A minibinder against an aminotransferase domain

The starting design was a 63-residue minibinder that laid its first helix across the target, with a loop and its first strand alongside. The target was an aminotransferase class I/classII large domain-containing protein from the Terrabacteria group. All structures and binding effects here were computed, not measured.

Target: MSNRCLPSFSERALWPVCDRATALVEKLWANAAHFRGEMQRLGFDTGRSQTPIVPVMLGEAGLAKQFGRELFEAGVFAMAIGFPTVSKGLARIRVMNTAAHSREDLERGLEAFAQVGRKLGVIV

Starting design: SNEDAELLEVYMRAAEVIDDMIMNEGLDGEYSGEIEHNEDDGTYTIRIYLNGVFVYEEIVTPQ

The predicted pose of the binder on its target:
Amino acid sequence: MSNRCLPSFSERALWPVCDRATALVEKLWANAAHFRGEMQRLGFDTGRSQTPIVPVMLGEAGLAKQFGRELFEAGVFAMAIGFPTVSKGLARIRVMNTAAHSREDLERGLEAFAQVGRKLGVIV
Amino acid sequence: SNEDAELLEVYMRAAEVIDDMIMNEGLDGEYSGEIEHNEDDGTYTIRIYLNGVFVYEEIVTPQ
Repeated sequence: MSNRCLPSFSERALWPVCDRATALVEKLWANAAHFRGEMQRLGFDTGRSQTPIVPVMLGEAGLAKQFGRELFEAGVFAMAIGFPTVSKGLARIRVMNTAAHSREDLERGLEAFAQVGRKLGVIV
Repeated sequence: SNEDAELLEVYMRAAEVIDDMIMNEGLDGEYSGEIEHNEDDGTYTIRIYLNGVFVYEEIVTPQ
């Protein structure tokens, strides 16, 4: 095995777009790292991840569903995942930031998470 | 641009697969992957490795 694409970047593709795809993937990881760091600073549990997807661990399926609904009402779409899709106690929000997200987009998402998190008692 | 968007879509599909394996199945280790463009039909093949050992393959048709 001589190639890797995830979670650290590695590309096996042999066509000319690889250099450009590499830059987009680097931006994707930078956005994910920034979002994850700020979420941790706010007090959220970001679980375990080896990809640009950032989990936000909430534990209870009902809480995750309500959190996702309130994020949506605040203009932020992020998928809530809970039992039976995952084991009981592992309910979470799955955040998939894109390479196209600006810093302002990320900051709007972070503020929504902070507001909902405080409202729902997930963080202080 | 269209090719960049296509490749990023395929990359994120590979990320979803790995995330599912880590979070839902609890498989421990270091994941990696590769993407191959199938020029004959415009699809992509993603291949996922756990600790360097092949574990999963999927053909992705981008939108």

The binder's Tyr11 and Met12 sat against a hydrophobic patch around the target's Leu28. Its Asp4 formed a salt bridge with target Arg20, and its Asp19 and Asp20 with target Arg94. Each variant was built on the incumbent, the best design so far, and its substitutions were carried forward only if it became the new incumbent.

The variant with p.Ala14Leu and p.His37Tyr was predicted to bind more avidly than the start, and became the incumbent. Leu14 reached from the helix to target Phe9, where alanine had made no steady contact, while Tyr37 on the strand lay against target Trp15 as histidine had. Added hydrophobic contact may have helped, but the two effects were not separated.

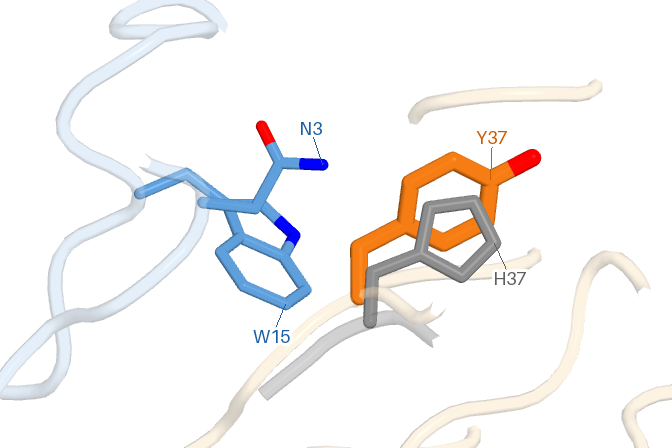
The p.His37Tyr substitution near target Asn3 and Trp15, with the old side chain gray, the new one orange and target residues blue. Each close-up shows one of several predicted models, with close polar atoms joined by dashes; the text goes by what most predictions agree on, which may be fewer bonds.

Relative to the incumbent, p.Asp4Glu seemed to leave predicted complex formation unaffected. The binder shifted, and the longer acid, early in the helix, still touched target Arg20 but lost the salt bridge and the contact with target Leu24. That bridge was apparently dispensable.

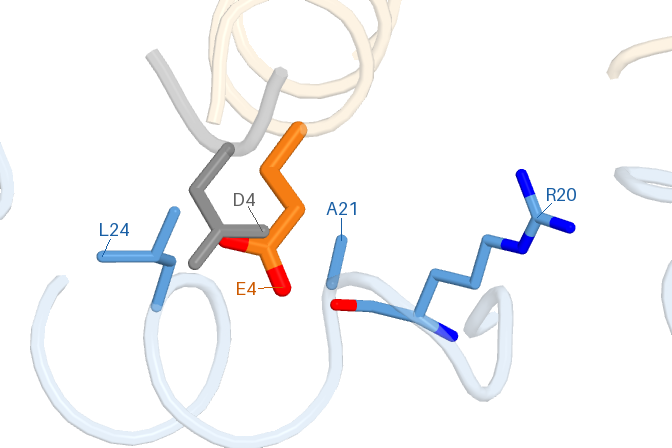
The p.Asp4Glu substitution with target Arg20, Ala21 and Leu24.

Engineered in together, p.Glu16Asp, p.Ile35Asn and p.Glu39Asp loosened predicted binding. Asp16 kept the salt bridge to target Arg94 but no longer reached target Met96, and Asn35 put a polar amide against target Trp15 in place of a hydrocarbon. Either could have been costly; loop position 39 had no steady partner before or after.

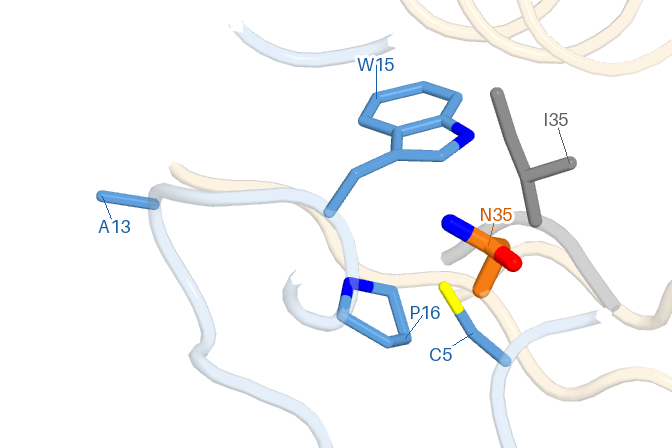
The p.Ile35Asn substitution with target Ala13, Trp15 and Pro16.

When p.Asp19Tyr and p.Glu34Asp were introduced, the modelled complex was weaker. Tyr19 gained contact with target Pro55 and a hydrogen bond to target Arg92, but gave up the salt bridge to target Arg94, and the binder moved. Asp34 only grazed target Ser8. Removing an acid from this basic patch was a plausible cause, though not an isolated one.

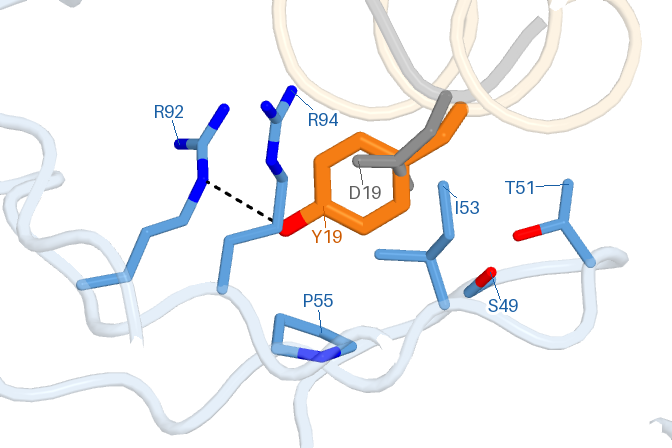
The p.Asp19Tyr substitution with target Pro55, Arg92 and Arg94.

Taken together, p.Leu7Phe, p.Met23Leu and p.Tyr37His appeared to favor binding in the model, and this variant became the incumbent. The binder resettled, with Phe7 against target Ala13, Cys18 and Arg20, where leucine had met Trp15 and Ala21. Leu23 exchanged target Ile81 and Val86 for Arg48 and Pro55. The restored His37 made a backbone hydrogen bond with target Glu11, and Leu14 moved onto target Trp15. The gain may have come from this new seating as a whole.

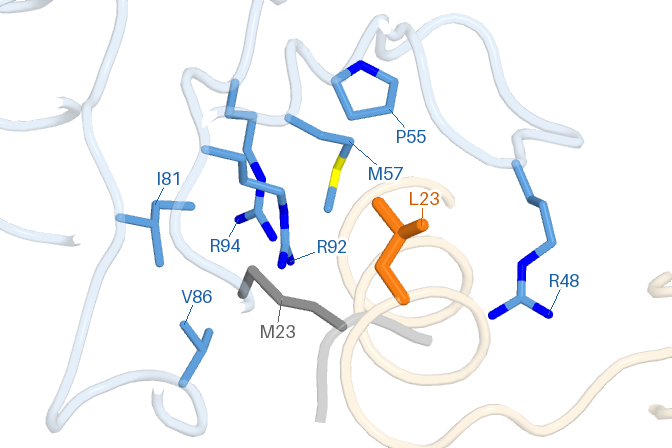
The p.Met23Leu substitution with target Arg48, Pro55, Ile81, Val86 and Arg92.

With p.Phe7Tyr and p.Leu23Phe, predicted affinity was maintained. Tyr7 kept target Cys18 and Arg20 but lost Ala13, while Phe23 traded target Arg48 for Met57. Both helix sites seemed to have room for a larger side chain without profiting from it.

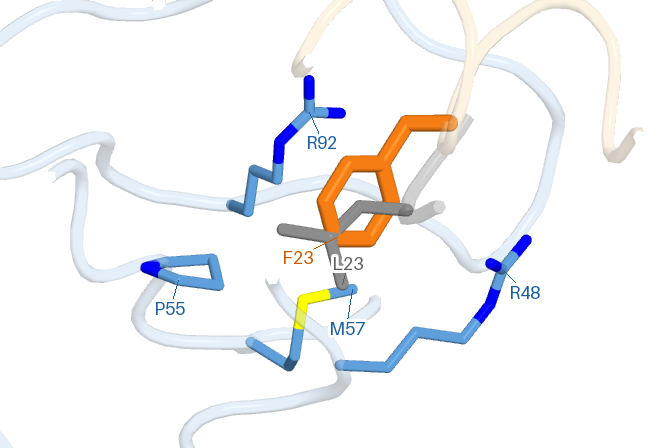
The p.Leu23Phe substitution with target Arg48, Pro55, Met57 and Arg92.

The p.Leu8Met variant was expected to bind about as well as the incumbent. The longer, flexible side chain extended past target Leu24 to Val25 and Leu28. However, the binder shifted and its Ala15 left target Thr51, so gains and losses along the helix may have cancelled.

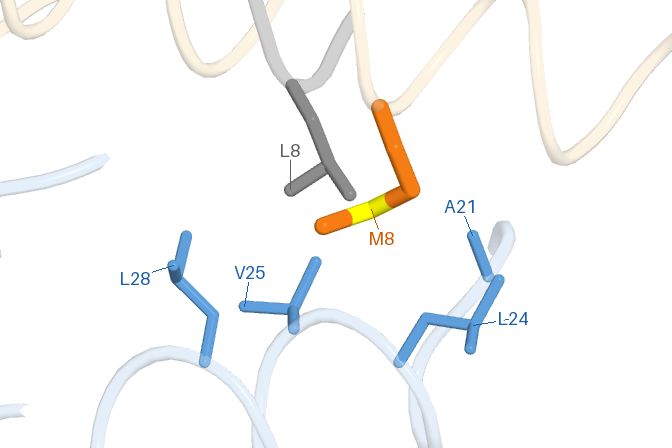
The p.Leu8Met substitution with target Leu24, Val25 and Leu28.

Relative to the incumbent, p.Tyr11Pro with p.Met12Phe strongly disfavored predicted complex formation. No reliable binding arrangement emerged. Tyr11 had nestled among target Trp15, Pro16, Val25 and Leu28, hydrogen bonding to Trp29 and the Pro16 backbone, while Met12 had covered target Leu28, Pro52, Ile53 and Met96. Proline removes the phenol and tends to break helices, and a rigid phenylalanine may not have fitted methionine's place.

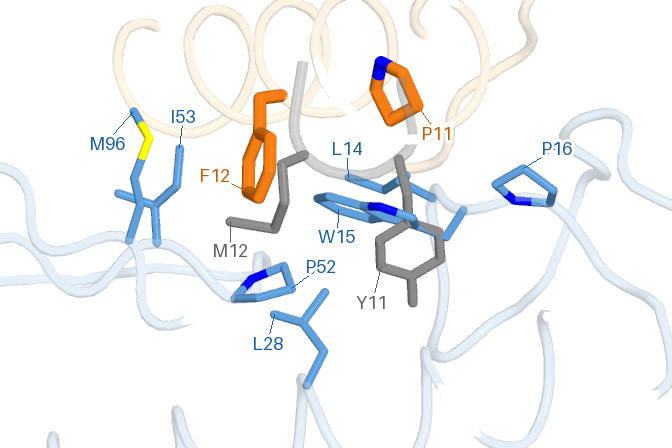
The p.Tyr11Pro and p.Met12Phe substitutions with target Trp15, Pro16, Leu28, Ile53 and Met96.

Engineered into the incumbent, p.Asn24Arg and p.Glu30Phe preserved predicted binding. Asn24, late in the helix, had touched target Val86 and hydrogen bonded to target Arg92, whereas arginine found no steady partner. Loop residue 30 only brushed target Gln50 in either form. Both sites looked peripheral.

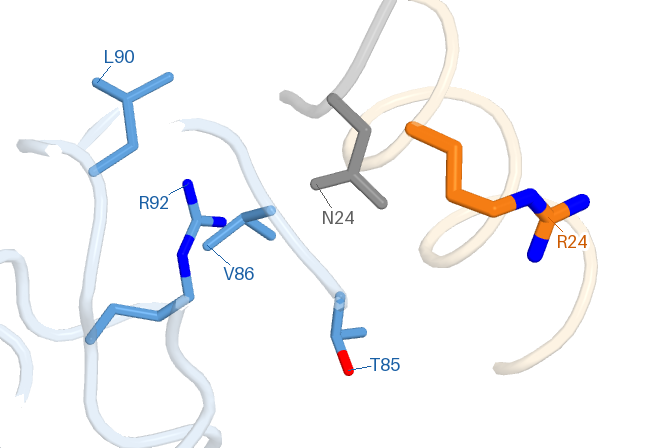
The p.Asn24Arg substitution with target Val86 and Arg92.

When p.Leu23Ala was introduced, the modelled complex was essentially no different in strength. Leucine had rested on target Arg48, Pro55 and Arg92, while alanine, in a shifted binder, only skimmed target Val86 and Arg92. Bulk here seemed to contribute little.

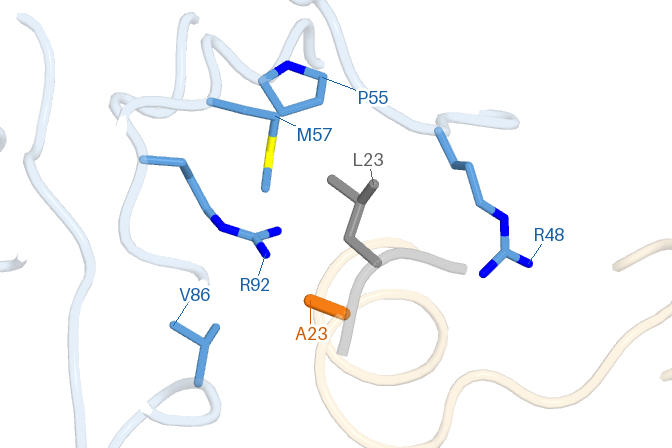
The p.Leu23Ala substitution with target Arg48, Pro55, Val86 and Arg92.

Taken on its own, p.Ile35Trp appeared to disfavor binding in the model. Ile35 had made a backbone hydrogen bond with target Ala13, pairing strand with strand. Tryptophan lost that bond and scarcely reached target Arg4 as the binder moved, suggesting that the large indole was incompatible with the pairing.

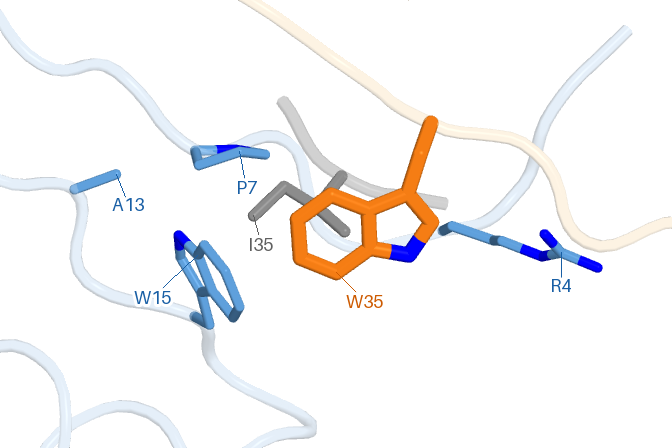
The p.Ile35Trp substitution with target Arg4, Ala13 and Trp15.

With p.Asp20Ser and p.Glu39Arg, predicted affinity held level. Ser20 surrendered the salt bridges to target Arg92 and Arg94. Arg39 replaced a like-charge encounter with target Glu11 by a salt bridge and bonded to the backbone of target Phe9, though it also approached target Arg20. A loss at one site may have offset a gain at the other.

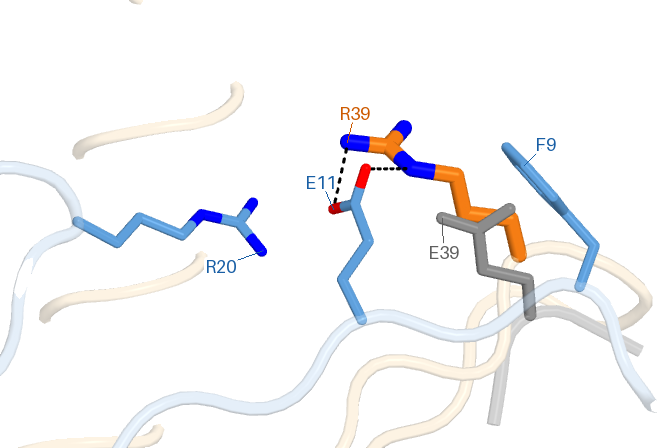
The p.Glu39Arg substitution with target Phe9, Glu11 and Arg20.

The p.Gly29Ala variant was predicted to bind less avidly than the incumbent. The loop's backbone hydrogen bond to target Gln50 survived, but the binder shifted, its Met12 and Glu16 left target Ile53, and Glu16 lost its bridge to target Arg94. The local contact did not explain this; perhaps the loop needed a conformation that glycine adopts more easily.

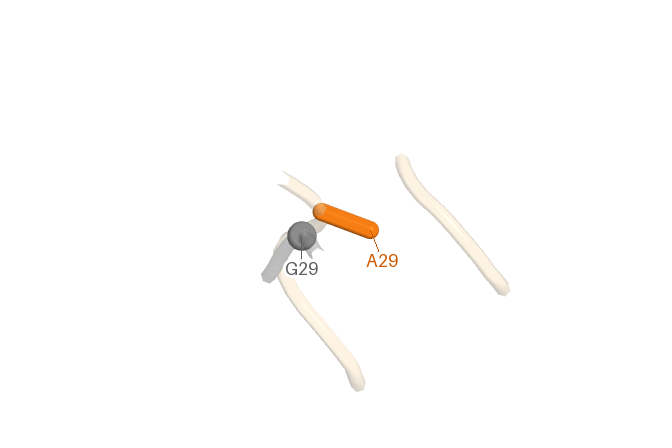
The p.Gly29Ala substitution, with the old binder laid onto the new pose and no target residue close enough to draw.

Relative to the incumbent, p.Tyr11Trp with p.Glu34Ala greatly disfavored predicted complex formation. Trp11 still touched target Val25 and Leu28, but lost tyrosine's hydrogen bonds to target Trp15, Pro16 and Trp29 as the binder moved. Ala34 dropped a salt bridge to target Arg12. The site at position 11 probably needed tyrosine's shape and hydroxyl, although the lost bridge may have shared the blame.

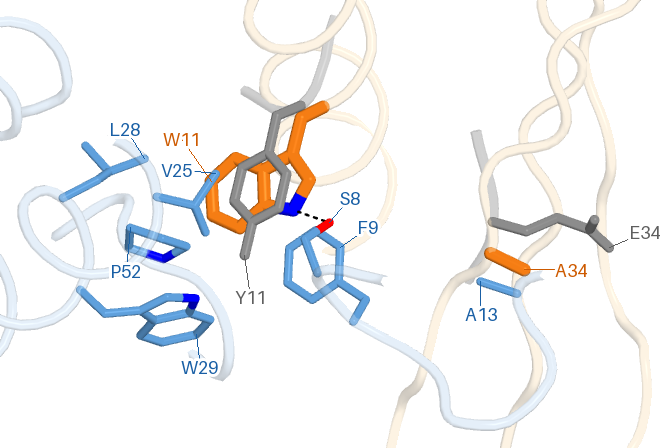
The p.Tyr11Trp and p.Glu34Ala substitutions with target Phe9, Val25, Leu28 and Trp29.

Engineered into the incumbent, p.Leu23Val preserved predicted binding. The shorter side chain kept target Arg92 and let go of Arg48 and Pro55, agreeing with the tolerance seen for alanine.

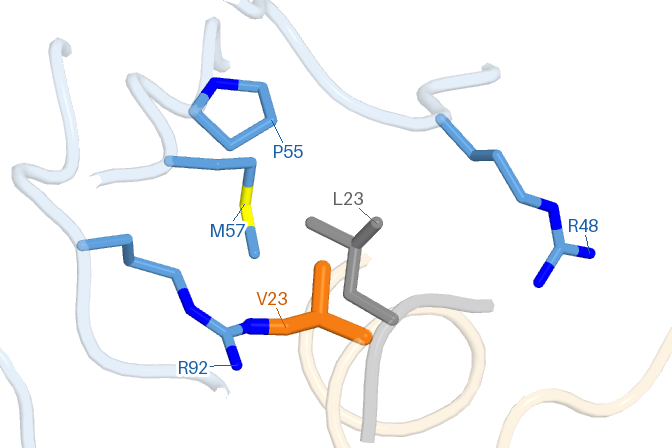
The p.Leu23Val substitution with target Arg48, Pro55 and Arg92.

When p.Leu23Phe and p.His37Tyr were introduced, the modelled complex was about as tight as before. Phe23 again reached target Met57 in place of Arg48. In the shifted binder, Tyr37 lost the backbone bond to target Glu11 and found no steady replacement, so that bond appeared not to be essential.

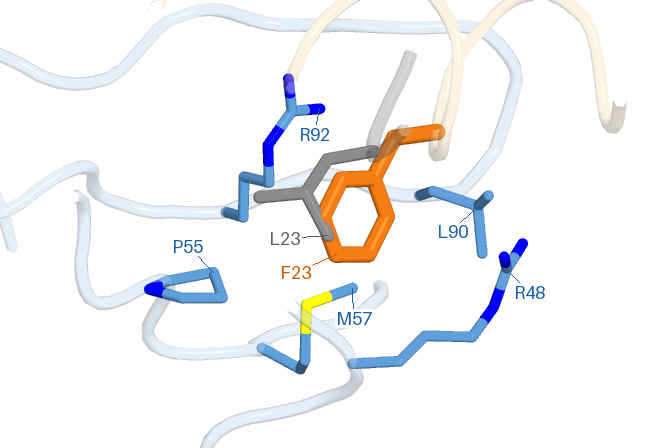
The p.Leu23Phe substitution with target Arg48, Pro55, Met57 and Arg92.

Taken together, p.Ala15Tyr, p.His37Lys and p.Glu39Phe appeared to disfavor binding severely in the model. Ala15 had sat close against target Thr51 and Ile53, whereas tyrosine reached to target Asn3, Trp29 and Pro52. Lys37 left target Glu11 for Trp15, and Phe39 met target Ala13. The binder's Tyr11, Leu14 and Ile18 all stopped resting on target Trp15. Bulk at position 15 may have levered the helix aside, but it was not tested alone.

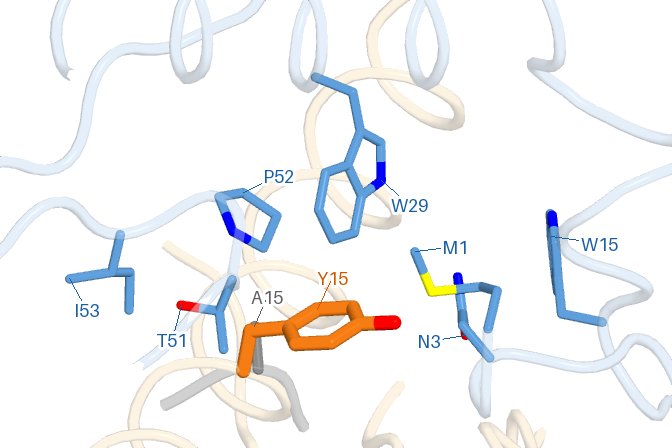
The p.Ala15Tyr substitution with target Trp29, Thr51, Pro52 and Ile53.

With p.Asp28Val, predicted affinity improved, and the variant became the incumbent. This loop residue exchanged a salt bridge to target Arg48 for nonpolar contact with the same arginine. Exposed salt bridges often yield little once desolvation is paid for, so covering the arginine's aliphatic stem may have been worth more.

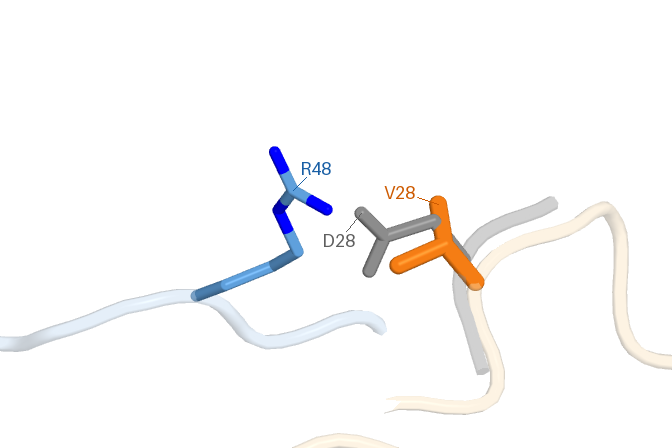
The p.Asp28Val substitution with target Arg48.

The p.Leu14Asn variant was expected to bind less avidly than the incumbent. Asparagine still touched target Trp15, but the binder's Tyr11 lost its backbone hydrogen bond to that residue. A polar amide was probably a poorer partner for the indole, and it also favors helices less than leucine.

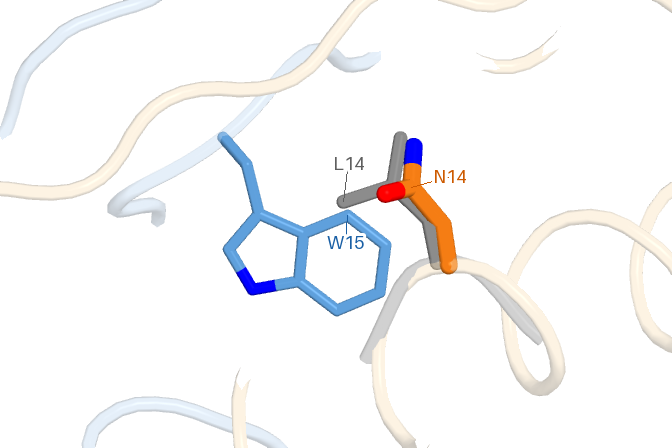
The p.Leu14Asn substitution with target Trp15.

The best design overall was the p.Asp28Val variant, which also carried p.Leu7Phe, p.Ala14Leu and p.Met23Leu, with His37 restored. It was predicted to bind far better than the start, and its interface was modelled with confidence.

Final design: SNEDAEFLEVYMRLAEVIDDMILNEGLVGEYSGEIEHNEDDGTYTIRIYLNGVFVYEEIVTPQ

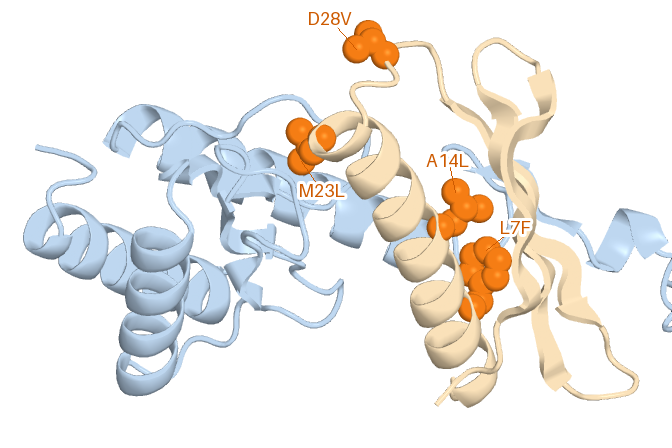
The final complex, with the target pale blue, the binder pale orange and side chains that differ from the start as orange spheres.

For this target, the predictions favor a helix anchored by Tyr11 and Met12 on the patch around target Leu28, with the tyrosine hydrogen bonded to target Trp29 and the Pro16 backbone. They favor an aromatic at binder position 7, leucine at 14 against target Trp15 and a small residue at 15, though the evidence for 7 and 15 came from combined substitutions. In the binder's loop they favor Gly29, and valine at 28 against target Arg48; in its strand, Ile35 paired with target Ala13. Acids at binder positions 16, 19 and 20 complement the target's Arg92 and Arg94 patch, although individual salt bridges were often expendable. Binder position 23 accepted nonpolar residues from alanine to phenylalanine, and 4, 8, 24, 30 and 37 allowed some latitude. The predictions argue against replacing the binder's Tyr11 or Gly29, making position 14 polar, or crowding positions 15 and 35.